# A minibinder for a HEPN domain protein

A histidine, whose imidazole ring can both donate and accept hydrogen bonds, stood out among the residues of a largely helical site. It belonged to a HEPN domain-containing protein from Chloroflexota, here the target of a 69-residue minibinder. All structures and effects described came from computational prediction and may not reflect real binding.

Target sequence, possibly a single domain of the protein: MKENARFLLDKAQQAIGAAESLLRDGYRDFSAGRAYYAMFYTAEALLAEKELEFKKHVGVHRAFAEHYIKPRIFDKKYYQWLVATFNSRLVGDYAIRTEFDDDEVQGWIEQAKEFLNKAREFLENDPAGIREQSV

Starting binder: QKKKPSEKQKERYEEILNKIMKEIKKGLFNDDDDDDDDDDDDNDDFLEWALETYEKSLKKRLEKWLRSQ

Computed backbone of the complex, before any changes:
């Protein structure tokens, strides 16, 4: 695993911790933002292993989908989760703020944990039946 | 019971949807040019799927917002 990828996985783990703390204190919008960033850093880590990096969020989303979802290395649900959390932030920026309840944000945190665990397992891989990356 | 949104609510829904999708298309195509015509092939199909993924998720969120009004 490349050093940049490991750094980004660590940032994703820190974002999950922040999301949990913020949700506990009742800051649902801020917690949702950290859950998105946990997924975003996870996608960036996967791309960093291929020596790819992008300046814009949607560029990261596209590259993750192209390099990991299109070839079916990761389940398409991970792309859908990344997009859903991103869109939820944008709706808050352009419209009347929507209310997120605790269960919804908790679900996003758990999705971020699953995605991070899958990516860490893939990048560090000890082969629980996962092939080495070879695109 | 009438659950249909008012014309003003429909107008707000469309405005928000269009604004956000415009920003997403700018990021998805990134370089000043862009073009959705079929100039390519499987890449166009994949980009259409990616764009549909954003739009489908965004519509679900906005429909939830509309239902809460």
């Amino acid at each position: 695993m490349k050093e940049n990828a490991r750094f980004l996985l660590d940032k994703a783990q820190q974002a999950i911790g922040a999301a949990e703390s913020l949700l506990r204190d009742g800051y649902r919008d801020f917690s949702a933002g950290r859950a998105y960033y946990a997924m975003f850093y996870t996608a960036e880590a996967l791309l960093a292993e291929k020596e790819l990096e992008f300046k814009k969020h949607v560029g990261v989303h596209r590259a993750f989908a192209e390099h990991y979802i299109k070839p079916r290395i990761f389940d398409k649900k991970y792309y859908q989760w990344l997009v859903a959390t991103f869109n939820s932030r944008l709706v808050g920026d352009y419209a009347i703020r929507t209310e997120f309840d605790d269960d919804e944000v908790q679900g996003w945190i758990e999705q971020a944990k699953e995605f991070l665990n899958k990516a860490r397992e893939f990048l560090e891989n000890d082969p629980a039946g996962i092939r080495e990356q070879s695109v | 019971q009438k659950k249909k949104p008012s014309e003003k609510q429909k107008e707000r829904y469309e405005e928000i949807l269009n604004k956000i999708m415009k920003e997403i298309k700018k990021g998805l195509f990134n370089d000043d040019d862009d073009d959705d015509d079929d100039d390519d092939d499987d890449n166009d199909d994949f980009l259409e799927w990616a764009l549909e993924t954003y739009e489908k998720s965004l519509k679900k969120r906005l429909e939830k917002w509309l239902r809460s009004q």

The binder met the target with two helices, joined by an acidic loop. Each trial introduced one or two mutations into the template, meaning the best design so far, and was judged against it.

## The second helix and its neighbours

Trial 1 introduced p.Trp49Val, which made the predicted interaction weaker than the template's. Binder Trp49, in the second helix, had rested against target Ile69 and Tyr79. With valine, the binder could not be placed reliably. A short, branched side chain probably could not cover the hydrophobic surface spanned by the indole ring, and the tryptophan stayed.

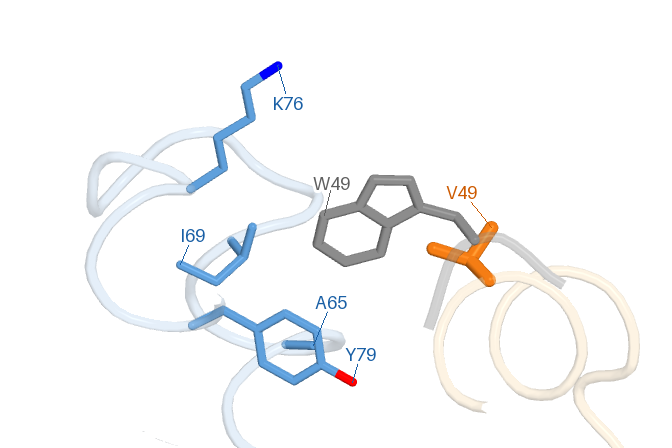
The p.Trp49Val mutation beside target Ile69, Lys76 and Tyr79, with the old side chain in gray, the new one in orange and target residues in blue. Dashes in these pictures mark polar contacts in a single prediction; the text follows the consensus of the predictions, so the two can differ.

For p.Phe46Met, in trial 2, the verdict was much poorer predicted binding. One turn earlier in the same helix, binder Phe46 had lain against target Ala65, Glu66 and Lys70. The variant's position on the target was uncertain. Methionine is also hydrophobic, so the loss suggested a need for the flat, rigid ring itself.

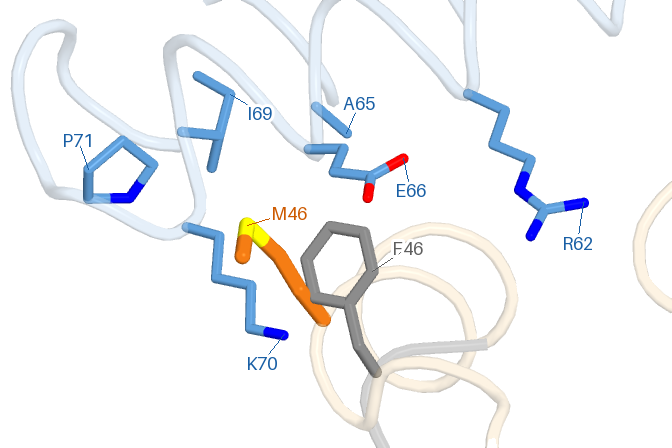
The p.Phe46Met variant laid onto the template's pose, near target Ala65, Glu66 and Lys70.

With p.Lys64Gln, in trial 3, the binder was expected to bind much as before. Binder Lys64, near the end of the second helix, had formed a salt bridge with target Glu104, which the neutral glutamine only grazed. This ion pair apparently added little, as is common when water competes for both charges. The template was unchanged.

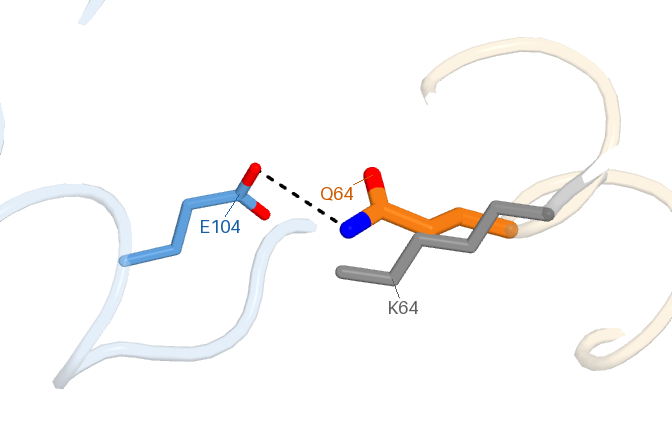
The p.Lys64Gln mutation opposite target Glu104.

Trial 4 combined p.Ile20His + p.Ser57Tyr, and the predicted result was a large loss of binding. Binder Ile20, in the first helix, had touched target Leu90, Val91 and Tyr94, while binder Ser57, in the second, had hydrogen-bonded to target Asn87. No dependable arrangement emerged for the variant. A polar ring on a hydrophobic patch or a bulky ring replacing a small serine could each have been responsible.

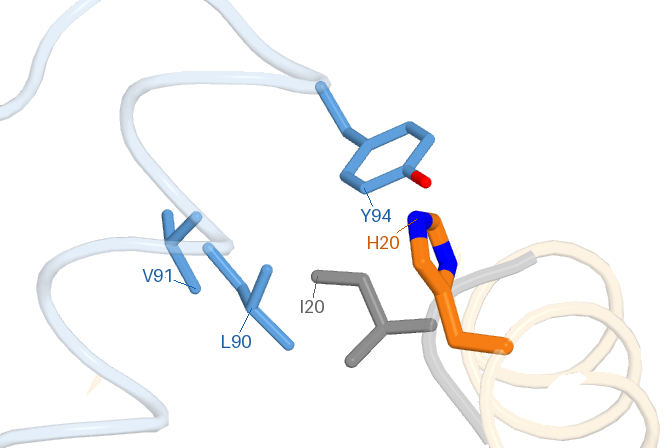
The p.Ile20His mutation near target Leu90, Val91 and Tyr94, with the variant laid onto the template's pose.

In trial 5, p.Arg61Ser came out level with the template in predicted binding and was not adopted. Binder Arg61, in the second helix, had reached target Val91, Phe100 and Trp108, paired with target Glu104 and hydrogen-bonded to target Ser88. Serine kept only the bond to Ser88. The arginine's many contacts may have barely repaid the cost of immobilizing and desolvating a long, charged side chain.

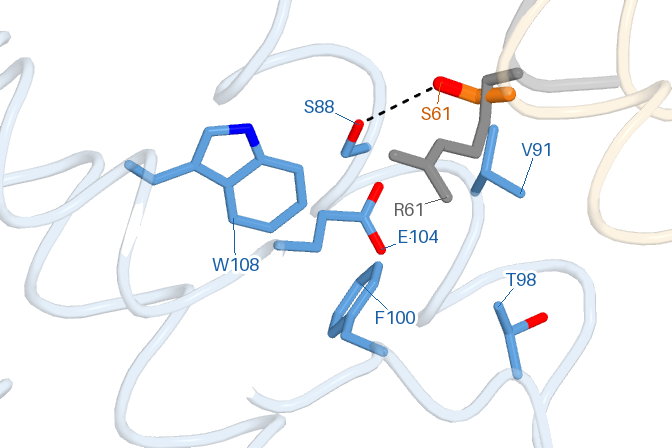
The p.Arg61Ser mutation among target Ser88, Val91, Phe100, Glu104 and Trp108.

Trial 6 changed the first helix by p.Lys19Glu + p.Leu28Ile, with no net effect on predicted binding. At binder position 19, glutamate lay against target Tyr94 as lysine had, suggesting that the contact did not depend on charge. Binder Ile28 retained the leucine's contact with target Val58 and its backbone hydrogen bond to target Arg62, although it no longer packed against that arginine. Neither mutation was kept.

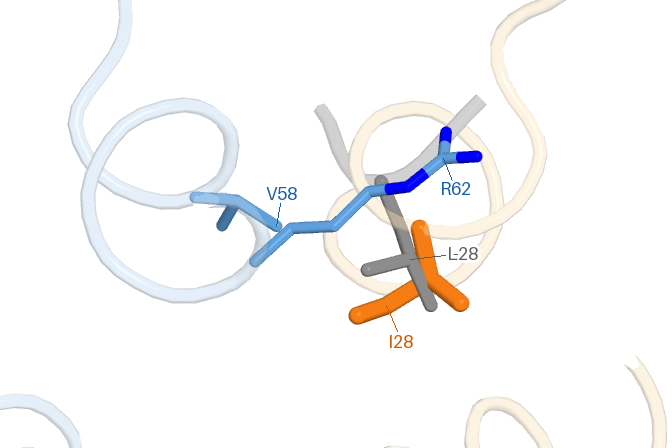
The p.Leu28Ile mutation beside target Val58 and Arg62.

## The surface from target His61 to Ile96

Relative to the template, p.Tyr54Thr made the predicted interaction far weaker in trial 7. Binder Tyr54, midway along the second helix, had nestled among target Val58, His61, Val83 and Phe86, with a hydrogen bond to the histidine and a backbone hydrogen bond to target Asn87. The variant had no trustworthy docking position. Threonine also carries a hydroxyl, but was presumably too short to fill the space or reach the histidine.

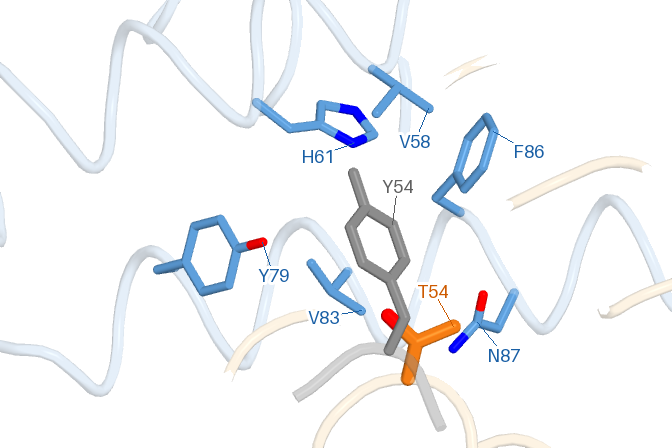
The p.Tyr54Thr mutation among target Val58, His61, Val83, Phe86 and Asn87.

The verdict on p.Phe46Asp, in trial 8, was poorer predicted binding. The ring that had covered target Ala65, Glu66 and Lys70 was again removed, and the binder's placement again became doubtful. Aspartate might have paired with the lysine, but would also have faced the glutamate's like charge. Both substitutions at this position pointed to the value of the ring, although the contacts did not explain why methionine fared worse.

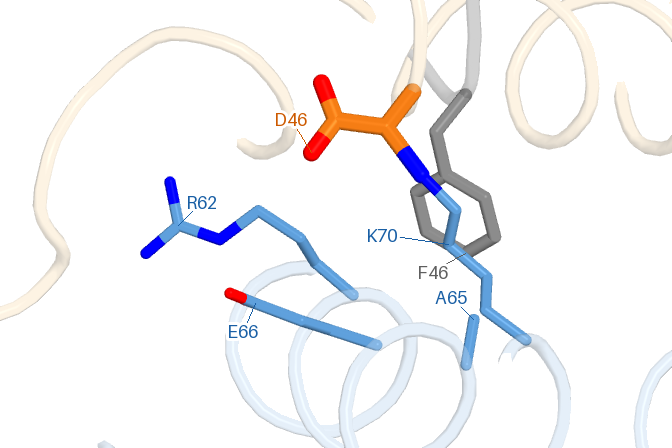
The p.Phe46Asp mutation near target Arg62, Ala65, Glu66 and Lys70.

With p.Ile16Val, in trial 9, the binder was predicted to bind more tightly. In the first helix, binder Ile16 had touched target Ala95, whereas valine met target Tyr94 and Ile96. Elsewhere, binder Arg61 gained contact with target Thr98, and binder Leu62 with target Ile96. Removing one methyl group may have let both helices settle more closely against this target loop. The variant became the template.

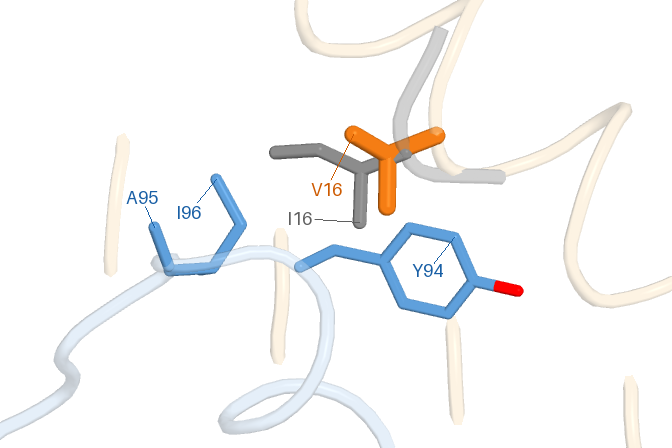
The p.Ile16Val mutation beside target Tyr94, Ala95 and Ile96.

Trial 10 joined p.Tyr54Leu + p.Trp65Met, for which a large loss of binding was computed. Binder Tyr54 had hydrogen-bonded to target His61 and pressed against target Val83 and Phe86, while binder Trp65, late in the second helix, had covered target Ile96 and Thr98. The variant could not be positioned with assurance. Leucine lacks both ring and hydroxyl, so the result agreed with trial 7, but losing the tryptophan may also have contributed.

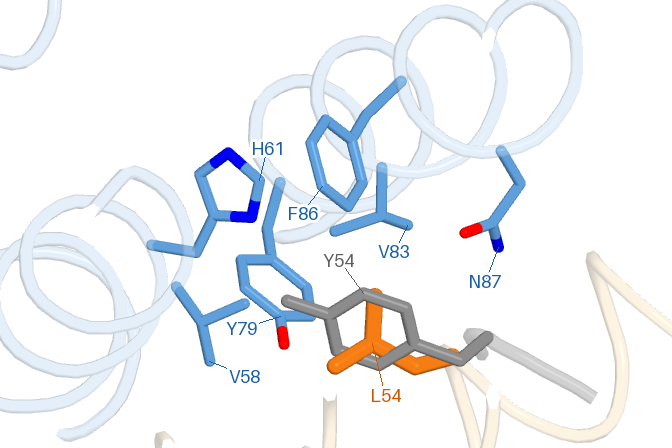
The p.Tyr54Leu mutation among target His61, Val83, Phe86 and Asn87.

In trial 11, p.Ala50Met came out ahead of the template in predicted binding. Binder Ala50, in the second helix, had touched only target Tyr79. Methionine kept that contact, extended to target Arg62 and Ala65, and made a backbone hydrogen bond to Tyr79. Its flexible, nonpolar side chain probably filled space that alanine had left empty. The mutation was carried forward.

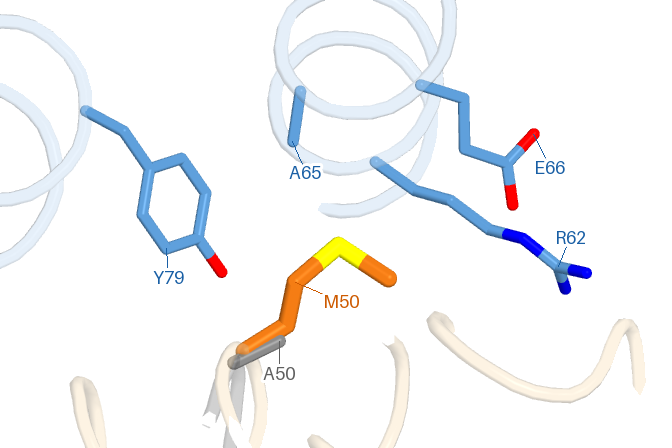
The p.Ala50Met mutation among target Arg62, Ala65, Glu66 and Tyr79.

## Target Phe100 and the binder's acidic stretch

Trial 12 altered the second helix by p.Arg61Leu + p.Lys64Arg, and predicted binding was enhanced. Binder Leu61 gave up the arginine's salt bridge with target Glu104 and its contacts with target Val91 and Thr98, and lay against target Asn87, Ser88 and Phe100. Binder Arg64 preserved the lysine's salt bridge with Glu104, added a hydrogen bond to the backbone of target Glu99 and leaned on Phe100.

Leucine suits an aromatic neighbour, and a guanidinium group can combine packing with hydrogen bonding, so the two may have been complementary. Neither was tried alone, and both entered the template.

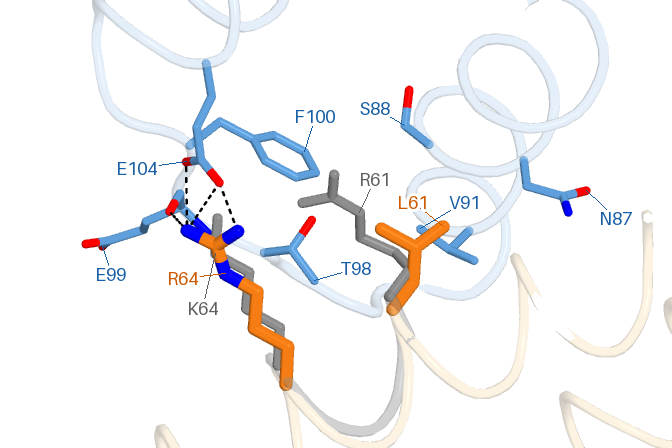
The p.Arg61Leu + p.Lys64Arg mutations near target Asn87, Ser88, Glu99, Phe100 and Glu104.

In trial 13, p.Asp44Arg made the predicted interaction neither stronger nor weaker. Binder position 44, early in the second helix, had no lasting contact with the target as either residue. The charge reversal probably had no partner to act on, and it was not retained.

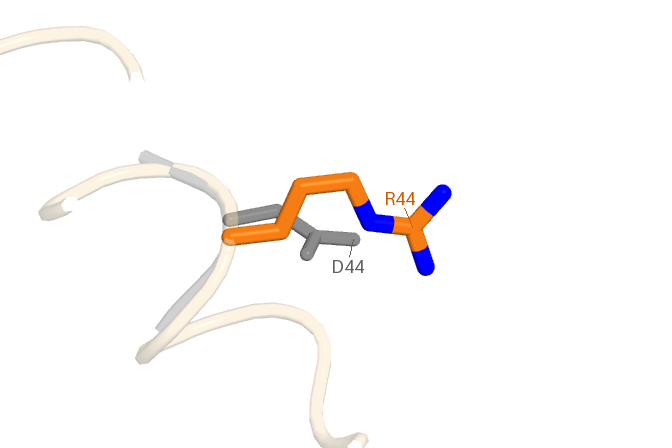
The p.Asp44Arg mutation, with no target residue close enough to be drawn.

## Around target Tyr94 and the flanks of the site

The verdict on p.Lys19Asp, in trial 14, was that predicted binding was essentially unaffected. Aspartate at binder position 19 rested against target Tyr94, just as lysine and glutamate had. Neither the length nor the charge of this side chain seemed to matter much, and lysine remained.

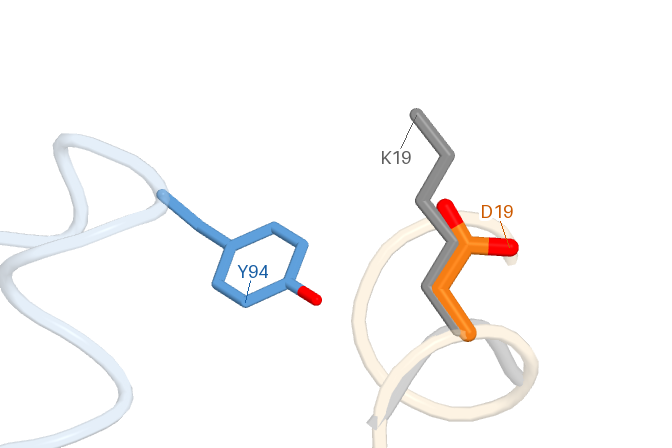
The p.Lys19Asp mutation beside target Tyr94.

With p.Ile20Ala, in trial 15, the binder was expected to hold the target about as well as before. Binder Ile20 had touched target Leu90 and Tyr94, and alanine kept only the latter. Meanwhile binder Leu58 came against target Asn87, perhaps offsetting the loss. The template stood. Isoleucine's bulk thus appeared dispensable, though this did not establish whether histidine or tyrosine had caused the loss in trial 4.

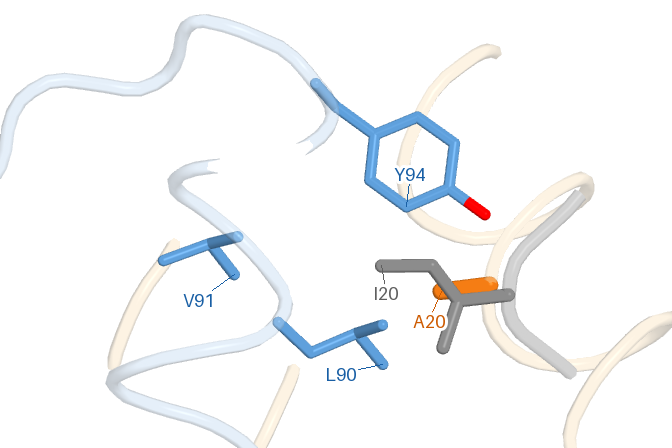
The p.Ile20Ala mutation near target Leu90, Val91 and Tyr94.

Trial 16 paired p.Lys19Asp + p.Leu28Ile, and the predicted result was no appreciable change in binding. Binder Asp19 now only brushed target Tyr94. Binder Ile28 met target Val58 and Arg62, as leucine had, and added a backbone hydrogen bond to Arg62. As in trial 6, either aliphatic isomer seemed adequate, and the pair was not adopted.

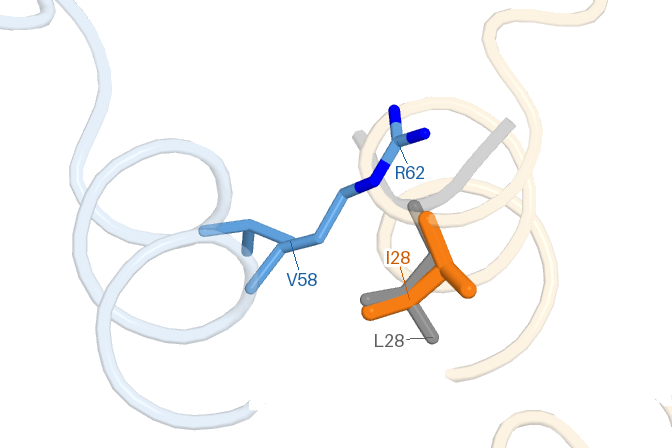
The p.Leu28Ile mutation against target Val58 and Arg62.

In trial 17, p.Asp34Glu came out level with the template in predicted binding. Binder position 34, in the acidic loop, made no persistent target contact before or after. An extra methylene group with the same charge presumably altered little, and aspartate stayed.

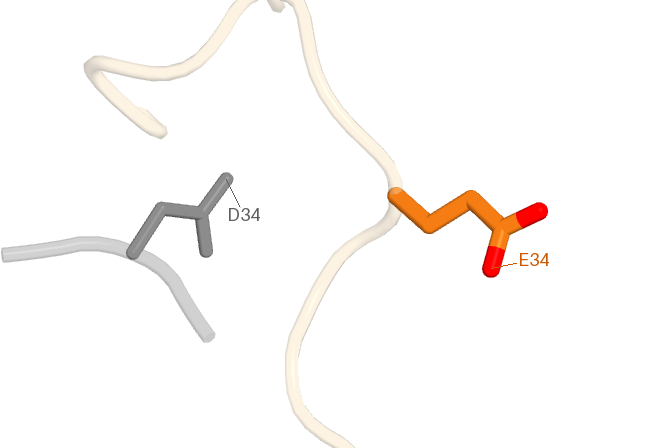
The p.Asp34Glu mutation, with the old binder laid onto the new pose and no target residue close enough to be drawn.

Trial 18 changed the binder by p.Asp34Glu + p.Thr53Val, with no net effect on predicted binding. The loop residue again found no steady partner. In the second helix, binder Val53 touched target Tyr79, Gln80 and Val83, as threonine had. The two side chains are nearly the same shape, so shape probably mattered more here than the hydroxyl. The template was retained.

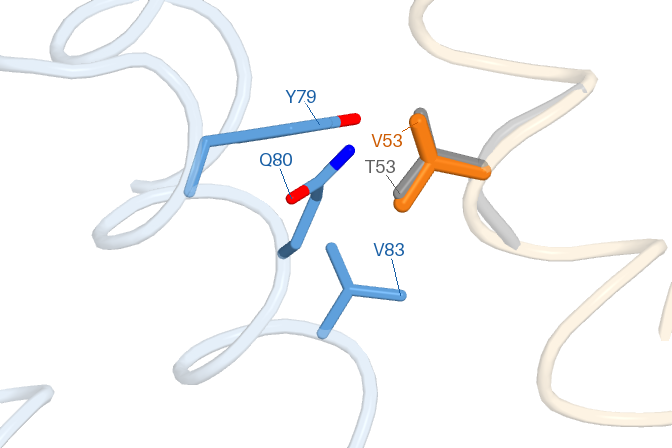
The p.Thr53Val mutation against target Tyr79, Gln80 and Val83.

In trial 19, p.Lys19Asp + p.Ile20Ala left the predicted interaction about as strong as the template's. Both new binder residues lay against target Tyr94, and Ala20 added a backbone hydrogen bond to it while losing the isoleucine's contact with target Leu90. Binder Leu58 again met target Asn87. The mutations appeared as neutral together as they had been separately, and were not kept.

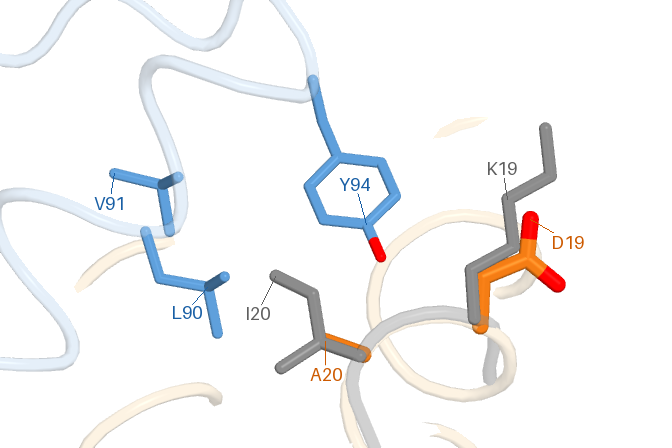
The p.Lys19Asp + p.Ile20Ala mutations near target Leu90, Val91 and Tyr94.

## The interface as a whole

The best design was the template established in trial 12, carrying p.Ile16Val + p.Ala50Met + p.Arg61Leu + p.Lys64Arg. It was predicted to bind far better than the starting design, and its interface was modelled with confidence.

Final binder: QKKKPSEKQKERYEEVLNKIMKEIKKGLFNDDDDDDDDDDDDNDDFLEWMLETYEKSLKKLLERWLRSQ

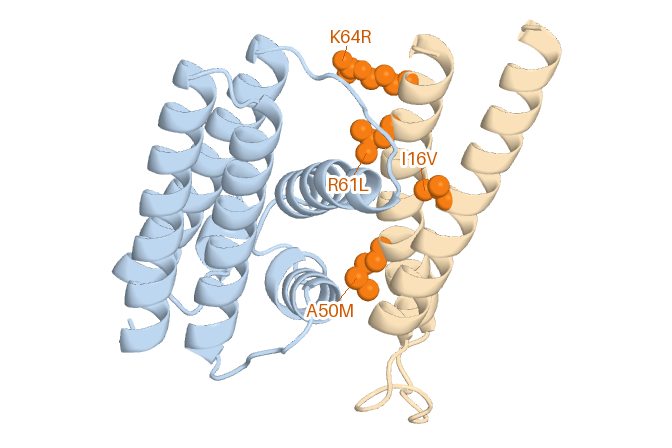
The final complex, with the target in pale blue, the binder in pale orange and the side chains that differ from the start as orange spheres.

The predictions favored a row of aromatic side chains along the binder's second helix: Phe46 over target Ala65, Glu66 and Lys70, Trp49 against target Ile69 and Tyr79, and Tyr54 beside target Val83 and Phe86, hydrogen-bonded to target His61. Among them, binder position 50 did better with methionine, long enough to reach target Arg62 and Ala65, than with alanine.

Toward the target loop running from Ile96 to Phe100, the predictions favored the compact valine at binder position 16, and leucine at 61 together with arginine at 64. Close packing appeared more valuable there than salt bridges to target Glu104 alone. Binder positions 19, 34 and 44 tolerated the charged residues tried, position 20 accepted alanine, and positions 28 and 53 accepted residues of similar size.

Above all, the predictions argued against replacing the rings at binder positions 46, 49 and 54 with smaller or more flexible side chains. Histidine at 20, tyrosine at 57 and methionine at 65 also warranted caution, although each was seen only alongside another mutation.